# Fitting a minibinder to a cobalamin binding protein

A proline near the start of a helix was the landmark of this site, offering a small, rigid, nonpolar ring between two glutamates. It belonged to the target, a cobalamin binding protein from Armatimonadota, possibly a single domain of it. All structures and outcomes here were computed rather than measured, and real binding may differ.

Target sequence: MYTYDMMEEMSECTVLSCPAQFSRLSAEAKLFQSLSDATRLAILKALVVRPLRVVDLCALTGRAQPNVSAHLACLRDSGLVIGKPKGRETYYAIAEPEMIAALKATERVVSKVGHRICGCPLLPLLEQ

Starting minibinder, 77 residues: YSEEDREIAYEIMWILNVDQEDVDWALEQIREFLDAGNDDKGFLYFYLTALLSYIEINGDESEEMKELIREIEERLQ

Co-folded model of the target and the binder:
């Protein structure tokens, strides 16, 4: 466990000034942080199955279009989804094939220890 | 893998799950990927998902799709 002082030192590093291993850890941590929002994760998992329009994602998640569109912008800016126009609509799809494998691997882990994860008092509950 | 590899994979998914204009070409591309001995799990899962989604959308599968799915599943073991 890093101390508070060590964590502050790491937070002051830029990518250009940090050792390569800290750079990669920062990117990996950001990736998992981006997936921790329940709505954004649901969107990403739906797109793993097939390309979908915003209206389809609104129906699947039960969220309003501005909320879904903001999550898609985040996922697109992160390089995790791409958009392709078809007619007046845009279809969104997974951009990185390896993300599918990664999500499958996390699902396998959750199938083994999900009850312990959900029961852990130290992990905050995700809002629906 | 290269940007070209991603573009081909994306086009296959697009054909199978959205346009469905040239499904035979898409299946040939997956066959060529497998016959070349590619073991990249990202692409294997990507193609498996696209094939299964096609079957879900259309409610039917050809013998070629069955064989592709079986071969991909074997490589993922």
């Amino acid at each position: 466990m890093y101390t508070y002082d060590m964590m502050e030192e790491m937070s002051e590093c830029t990518v250009l000034s940090c050792p390569a291993q800290f750079s990669r850890l920062s990117a990996e941590a950001k990736l998992f942080q981006s997936l921790s929002d329940a709505t954004r994760l649901a969107i990403l998992k739906a797109l793993v199955v097939r390309p979908l329009r915003v209206v389809d994602l609104c129906a699947l998640t039960g969220r309003a279009q501005p909320n879904v569109s903001a999550h898609l912008a985040c996922l697109r800016d992160s390089g995790l989804v791409i958009g392709k126009p078809k007619g007046r609509e845009t279809y969104y799809a997974i951009a990185e094939p390896e993300m599918i494998a990664a999500l499958k691997a996390t699902e396998r882990v959750v199938s083994k220890v999900g009850h312990r994860i959900c029961g852990c008092p130290l992990l905050p509950l995700l809002e629906q | 893998y290269s940007e070209e590899d991603r573009e081909i994979a994306y086009e296959i998914m697009w054909i199978l799950n959205v346009d469905q204009e040239d499904v035979d070409w898409a299946l040939e591309q997956i066959r060529e990927f497998l016959d070349a001995g590619n073991d990249d799990k990202g692409f294997l899962y990507f193609y498996l998902t696209a094939l299964l989604s096609y079957i879900e959308i259309n409610g039917d599968e050809s013998e070629e799709m069955k064989e592709l799915i079986r071969e991909i599943e074997e490589r993922l073991q």

That proline, target P97, initially lay against F43 and F46 in the binder's third helix, which also reached target V49 and R50. The binder's first helix ran across target P51 and the strand residues I82, K84, K86, Y91 and A93. Each trial placed substitutions in the best design so far, called the parent.

## Trial 1: Y10→L

Versus the starting design, Y10→L was predicted to bind better. The tyrosine, in the first helix, had rested on target I82 and K84, whereas leucine lay against target A95. Binder R6 gained a hydrogen bond to the backbone of that alanine, and binder S53 lost one to target R50. A smaller nonpolar side chain may have let the helix settle more comfortably. This variant became the parent.

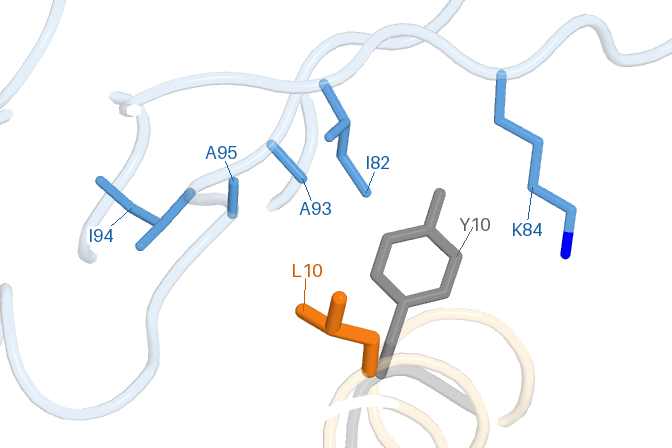
Y10→L near target I82, K84 and A95, with the old side chain gray, the new one orange and target residues blue. Here and below, any dashes link polar atoms that lie close in one sampled model; the text goes by what most predictions agree on, which may be fewer bonds.

## Trial 2: V18→I/G42→A

When V18→I/G42→A was introduced, predicted binding stayed about the same. In the first helix, isoleucine kept valine's contacts with target P51, K86 and Y91 but lost a backbone hydrogen bond to K86. In the third, alanine met target P97 and E98, which glycine had only grazed. Small gains and losses may have cancelled, and the parent was kept.

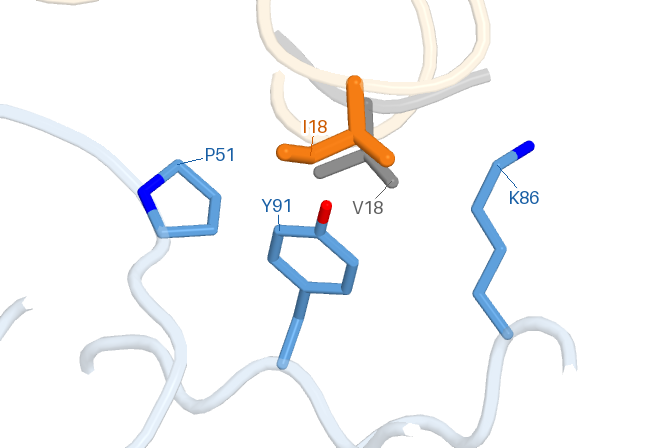
V18→I beside target P51, K86 and Y91.

## Trial 3: L10→M/T49→V

Within the binder, L10→M/T49→V decreased the computed affinity. Methionine reached target I82 as well as A95, and the new valine in the third helix touched target V48 as well as V49. These added contacts did not explain the decline, and neither substitution could be blamed alone. Both were dropped.

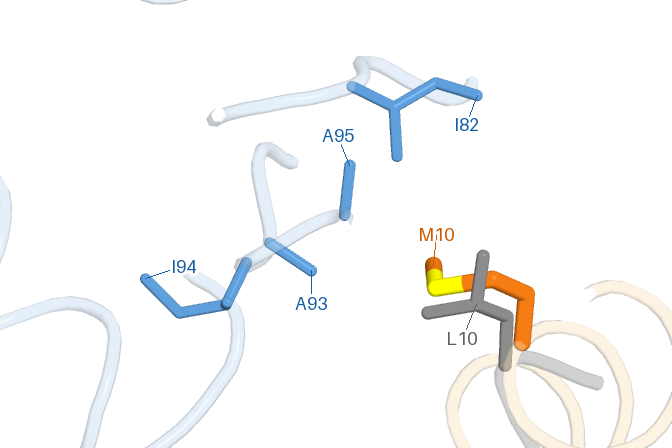
L10→M among target I82, A93, I94 and A95.

## Trial 4: R6→Y

Binding after R6→Y was reduced, according to the prediction. From the first helix, arginine had made a salt bridge with target E96 and a hydrogen bond to the backbone of target A95. Tyrosine exchanged both for contact with target P97. A neutral ring was apparently a poor replacement for a positive group beside this acidic loop, so R6 stayed.

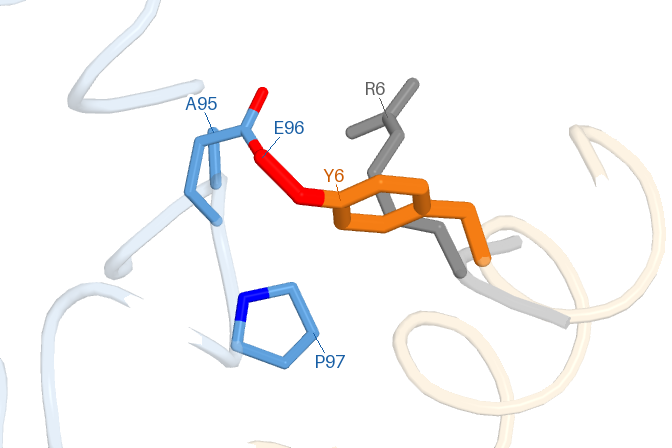
R6→Y beside target A95, E96 and P97.

## Trial 5: E56→P

In the E56→P variant, the modelled interaction was weakened. Glutamate in the third helix had paired with target R50, while proline made no lasting contact with the target. The lost salt bridge was a likely cause, although proline also lacks the backbone hydrogen used in helical bonding and may have disturbed the helix. The parent was retained.

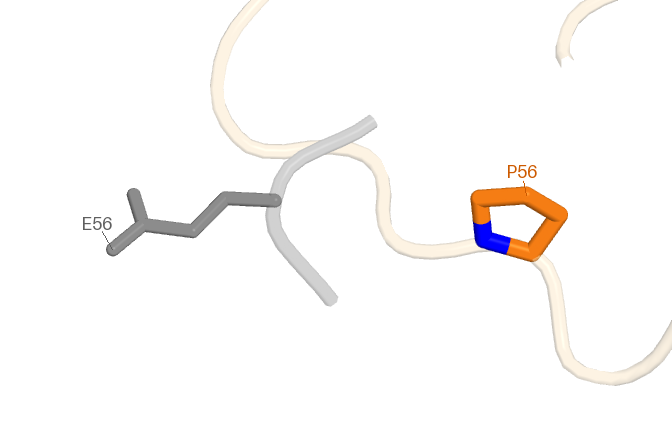
E56→P, with the old binder laid onto the new pose and no target residue near enough to draw.

## Trial 6: A9→R

Versus the parent, A9→R was predicted to bind worse. Alanine in the first helix had scarcely reached target P97. Arginine lay against it and formed a salt bridge with target E98, but binder F43 lost contact with target P97, and binder Y45 with target I100. The long side chain may have displaced packing worth more than the new charge pair. A9 was kept.

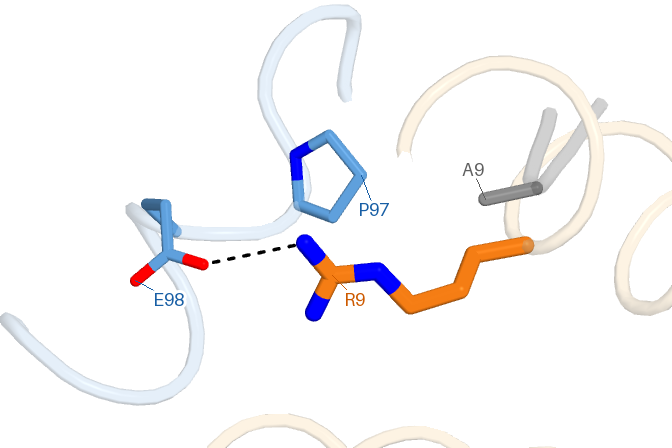
A9→R next to target P97 and E98.

## Trial 7: A9→M/E56→L

When A9→M/E56→L was introduced, predicted binding weakened greatly. Methionine made fuller contact with target P97 than alanine had, leucine gave up the salt bridge to target R50, and binder L10 came away from target A95. Both crowding at position 9 and loss of charge at 56 fitted the earlier trials, but their shares could not be separated. The pair was discarded.

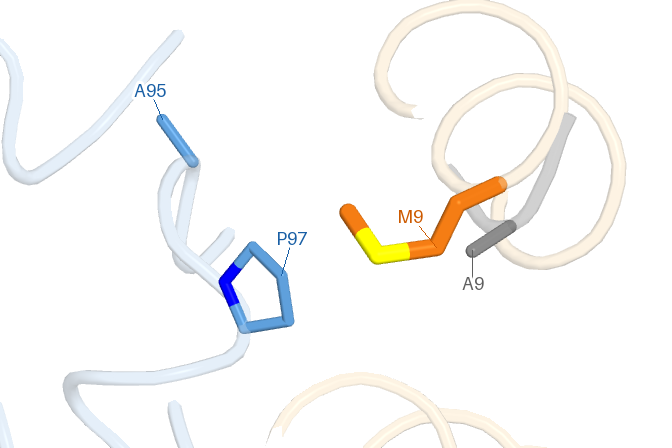
A9→M near target A95 and P97.

## Trial 8: F46→M

The F46→M substitution increased the binder's computed affinity. Methionine in the third helix covered target P97 and I100, just as phenylalanine had. Binder Y1 and T49 gained hydrogen bonds to the target backbone at E98 and V48, respectively, and binder D19 replaced E11 as the partner of target K84. A flexible nonpolar chain perhaps fitted this patch better than a rigid ring. The variant became the parent.

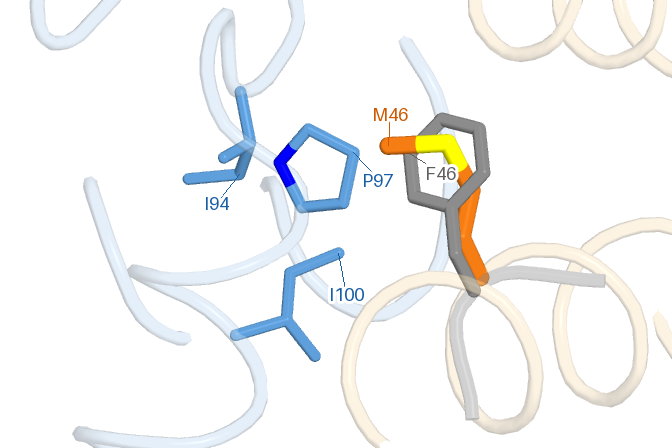
F46→M with target I94, P97 and I100.

## Trial 9: E11→V/F43→M

Predicted binding after E11→V/F43→M was sharply reduced. In the parent, E11 had only brushed target K84, while F43 had rested on target P97. The variant could not be placed reliably on the target, so its contacts were unknown. Loss of the aromatic ring was a plausible cause, but this trial did not isolate it. Neither substitution was kept.

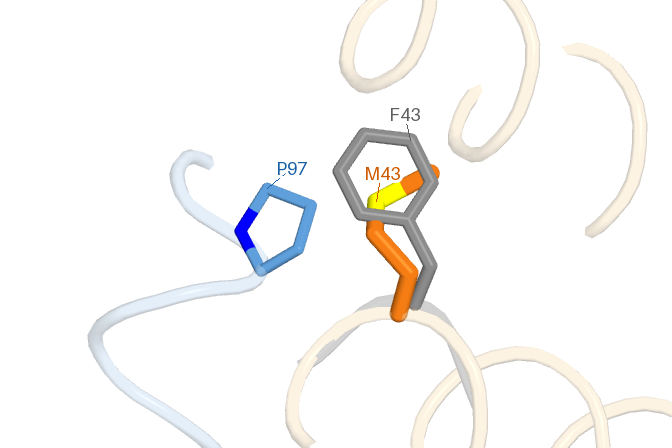
F43→M near target P97, with the variant laid onto the parent's pose.

## Trial 10: E56→D

In the E56→D variant, the modelled interaction was preserved. Aspartate, though one carbon shorter, still formed the salt bridge with target R50. Set beside the proline and leucine variants, this suggested that negative charge mattered more here than exact reach. The parent kept E56.

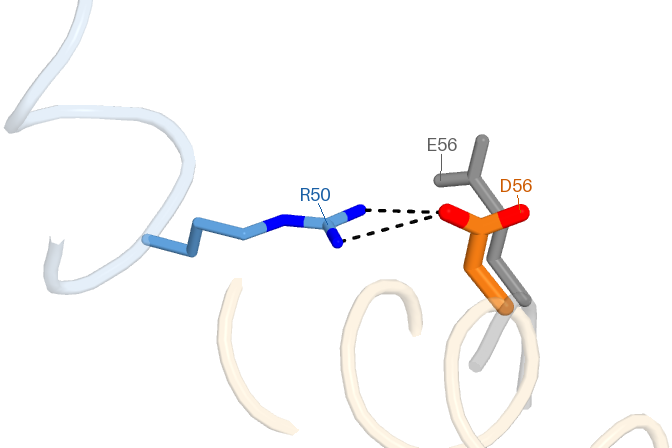
E56→D beside target R50.

## Trial 11: M13→V/T49→Y

Versus the parent, M13→V/T49→Y was predicted to bind better. In the first helix, valine kept methionine's contact with target P51 but not with A93. At binder position 49, threonine had touched target V49 and hydrogen bonded to the backbone of target V48. Tyrosine instead covered both valines and hydrogen bonded to target K104.

A ring with a polar tip seemed well suited to a nonpolar patch bordered by lysine, although the gain belonged to the pair. Both substitutions were carried forward.

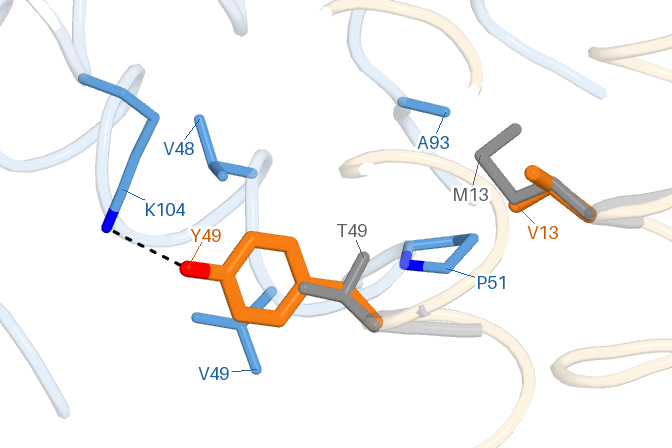
M13→V/T49→Y with target V48, V49, P51, A93 and K104.

## Trial 12: V13→Q

When V13→Q was introduced, expected binding stayed about the same. Glutamine touched target P51 as valine had, while neighbouring binder W14 left target P51 and A93 and gained K86. Position 13 thus appeared to tolerate quite different side chains. V13 remained in the parent.

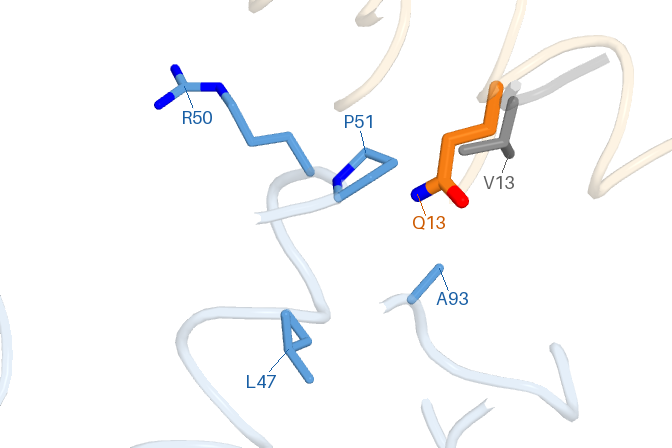
V13→Q among target L47, R50, P51 and A93.

## Trial 13: E32→K

Within the binder, E32→K did not appreciably alter the computed affinity. This position lay in the second helix, where neither residue had a persistent target contact, which probably explained why reversing the charge mattered so little. Binder D19 gained a salt bridge with target K86 without evident benefit, and the parent stood.

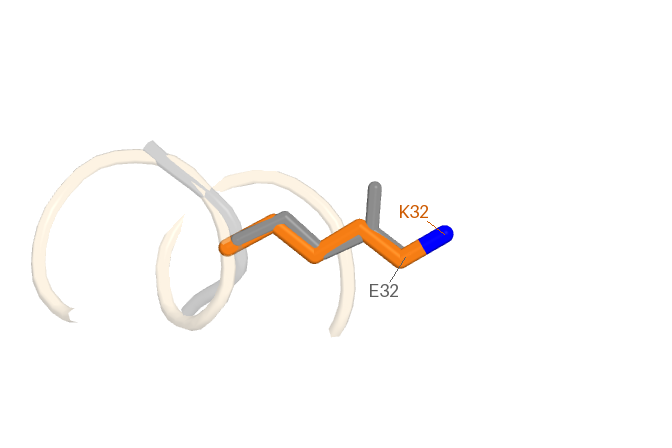
E32→K, with no target residue close enough to be drawn.

## Trial 14: L10→E/Y49→K

Binding after L10→E/Y49→K was predicted to fall steeply. In the parent, L10 had lain against target I82 and A95, and Y49 had covered target V48 and V49 while bonding to K104. No dependable arrangement of the new complex emerged. Charged groups are costly to bury against nonpolar surfaces, and the new lysine might also have been repelled by target K104, so either substitution could have contributed. Both were dropped.

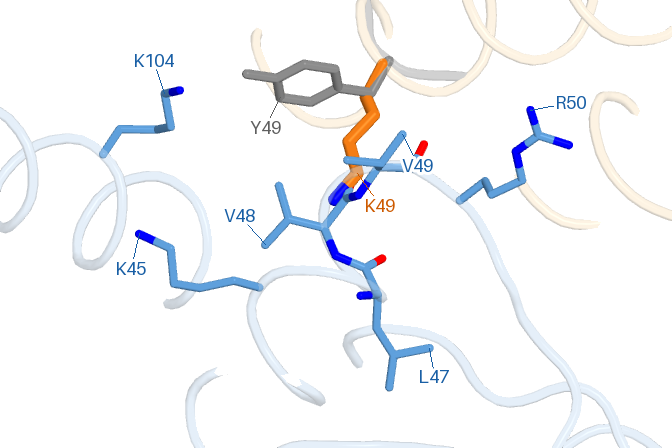
Y49→K near target V48, V49 and K104, with the variant laid onto the parent's pose.

## Trial 15: F43→I

In the F43→I variant, the modelled interaction was greatly weakened. Phenylalanine had sat against target P97, which isoleucine hardly reached. Binder Y1 also lost its hydrogen bond to the backbone of target E98, and binder E56 its salt bridge with target R50. Aromatic faces stack well on proline rings, and this result, consistent with trial 9, suggested that being nonpolar was not enough here. F43 was retained.

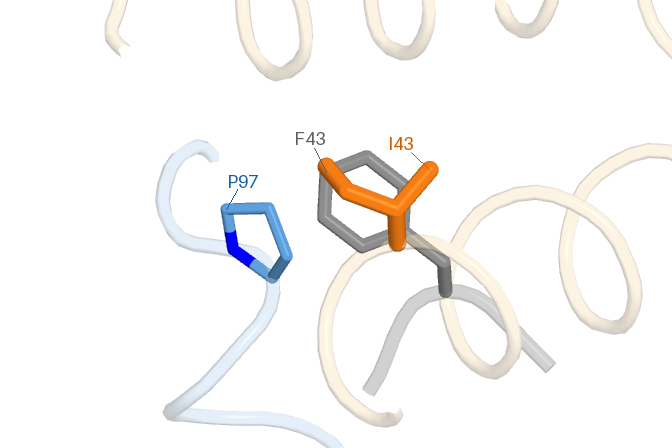
F43→I beside target P97.

## Trial 16: N17→Y

Versus the parent, N17→Y was predicted to bind far worse. Asparagine in the first helix had touched target P51, and tyrosine reached target R50 as well. However, binder V18 lost its contact with target P51, and binder S53 its hydrogen bond to the backbone of target V49. The bulky ring may have wedged its neighbours away from the target. N17 stayed.

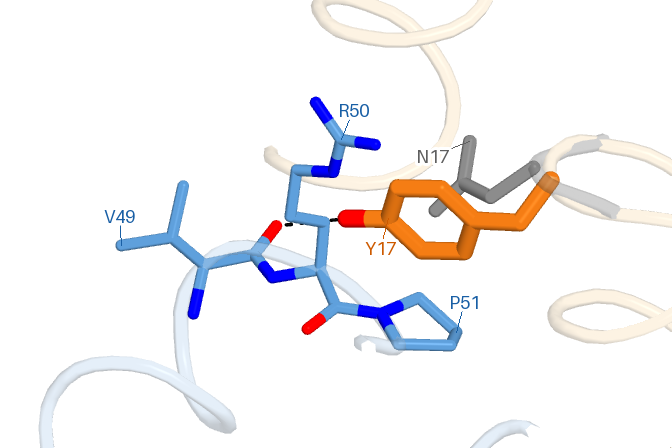
N17→Y near target V49, R50 and P51.

## Trial 17: Y49→H

When Y49→H was introduced, predicted binding remained about level. Histidine kept tyrosine's contacts with target V48 and V49 and its hydrogen bond to target K104, and also leaned on that lysine. Either ring apparently supplied both a flat surface and a polar group. The parent kept Y49.

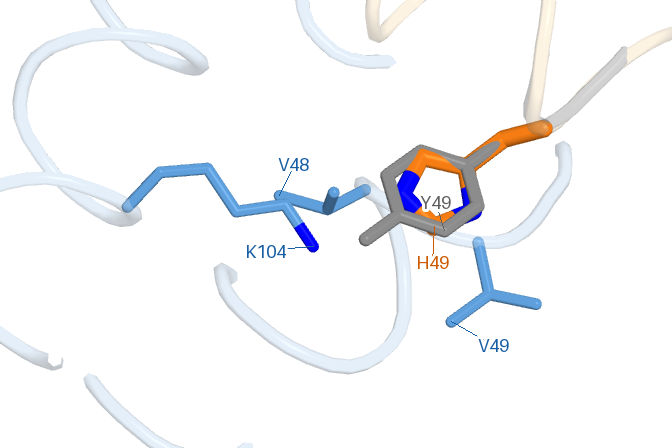
Y49→H with target V48, V49 and K104.

## The resulting design and what the predictions favor

The best design came from trial 11 and carried Y10→L/M13→V/F46→M/T49→Y. It was predicted to bind far better than the start, and its interface was modelled with confidence.

Final sequence: YSEEDREIALEIVWILNVDQEDVDWALEQIREFLDAGNDDKGFLYMYLYALLSYIEINGDESEEMKELIREIEERLQ

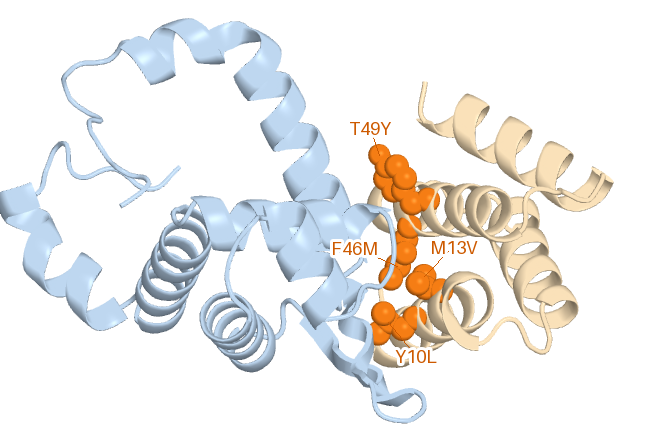
The whole final complex, with the target pale blue, the binder pale orange and side chains that differ from the start as orange spheres.

Around target P97 and I100, the predictions favored an aromatic ring at binder position 43, flexible methionine at 46 and a small residue at 9. Leucine suited binder position 10, facing target I82 and A95. At binder position 49, a ring able to hydrogen bond, tyrosine or histidine, linked target V48 and V49 with K104. Binder position 13 accepted valine or glutamine, and binder W14 and V18 covered target P51 and the nearby strands, although W14 was never varied.

Beside this packing, the predictions favored complementary charges: arginine at binder position 6 for target E96, and either acidic residue at 56 for target R50. They argued against removing those charges, replacing the ring at 43, adding bulk at 9 or 17, or placing charges at 10 and 49 together. Extra contacts were no guarantee of better predicted binding, especially when a larger side chain gained them while its neighbours lost theirs.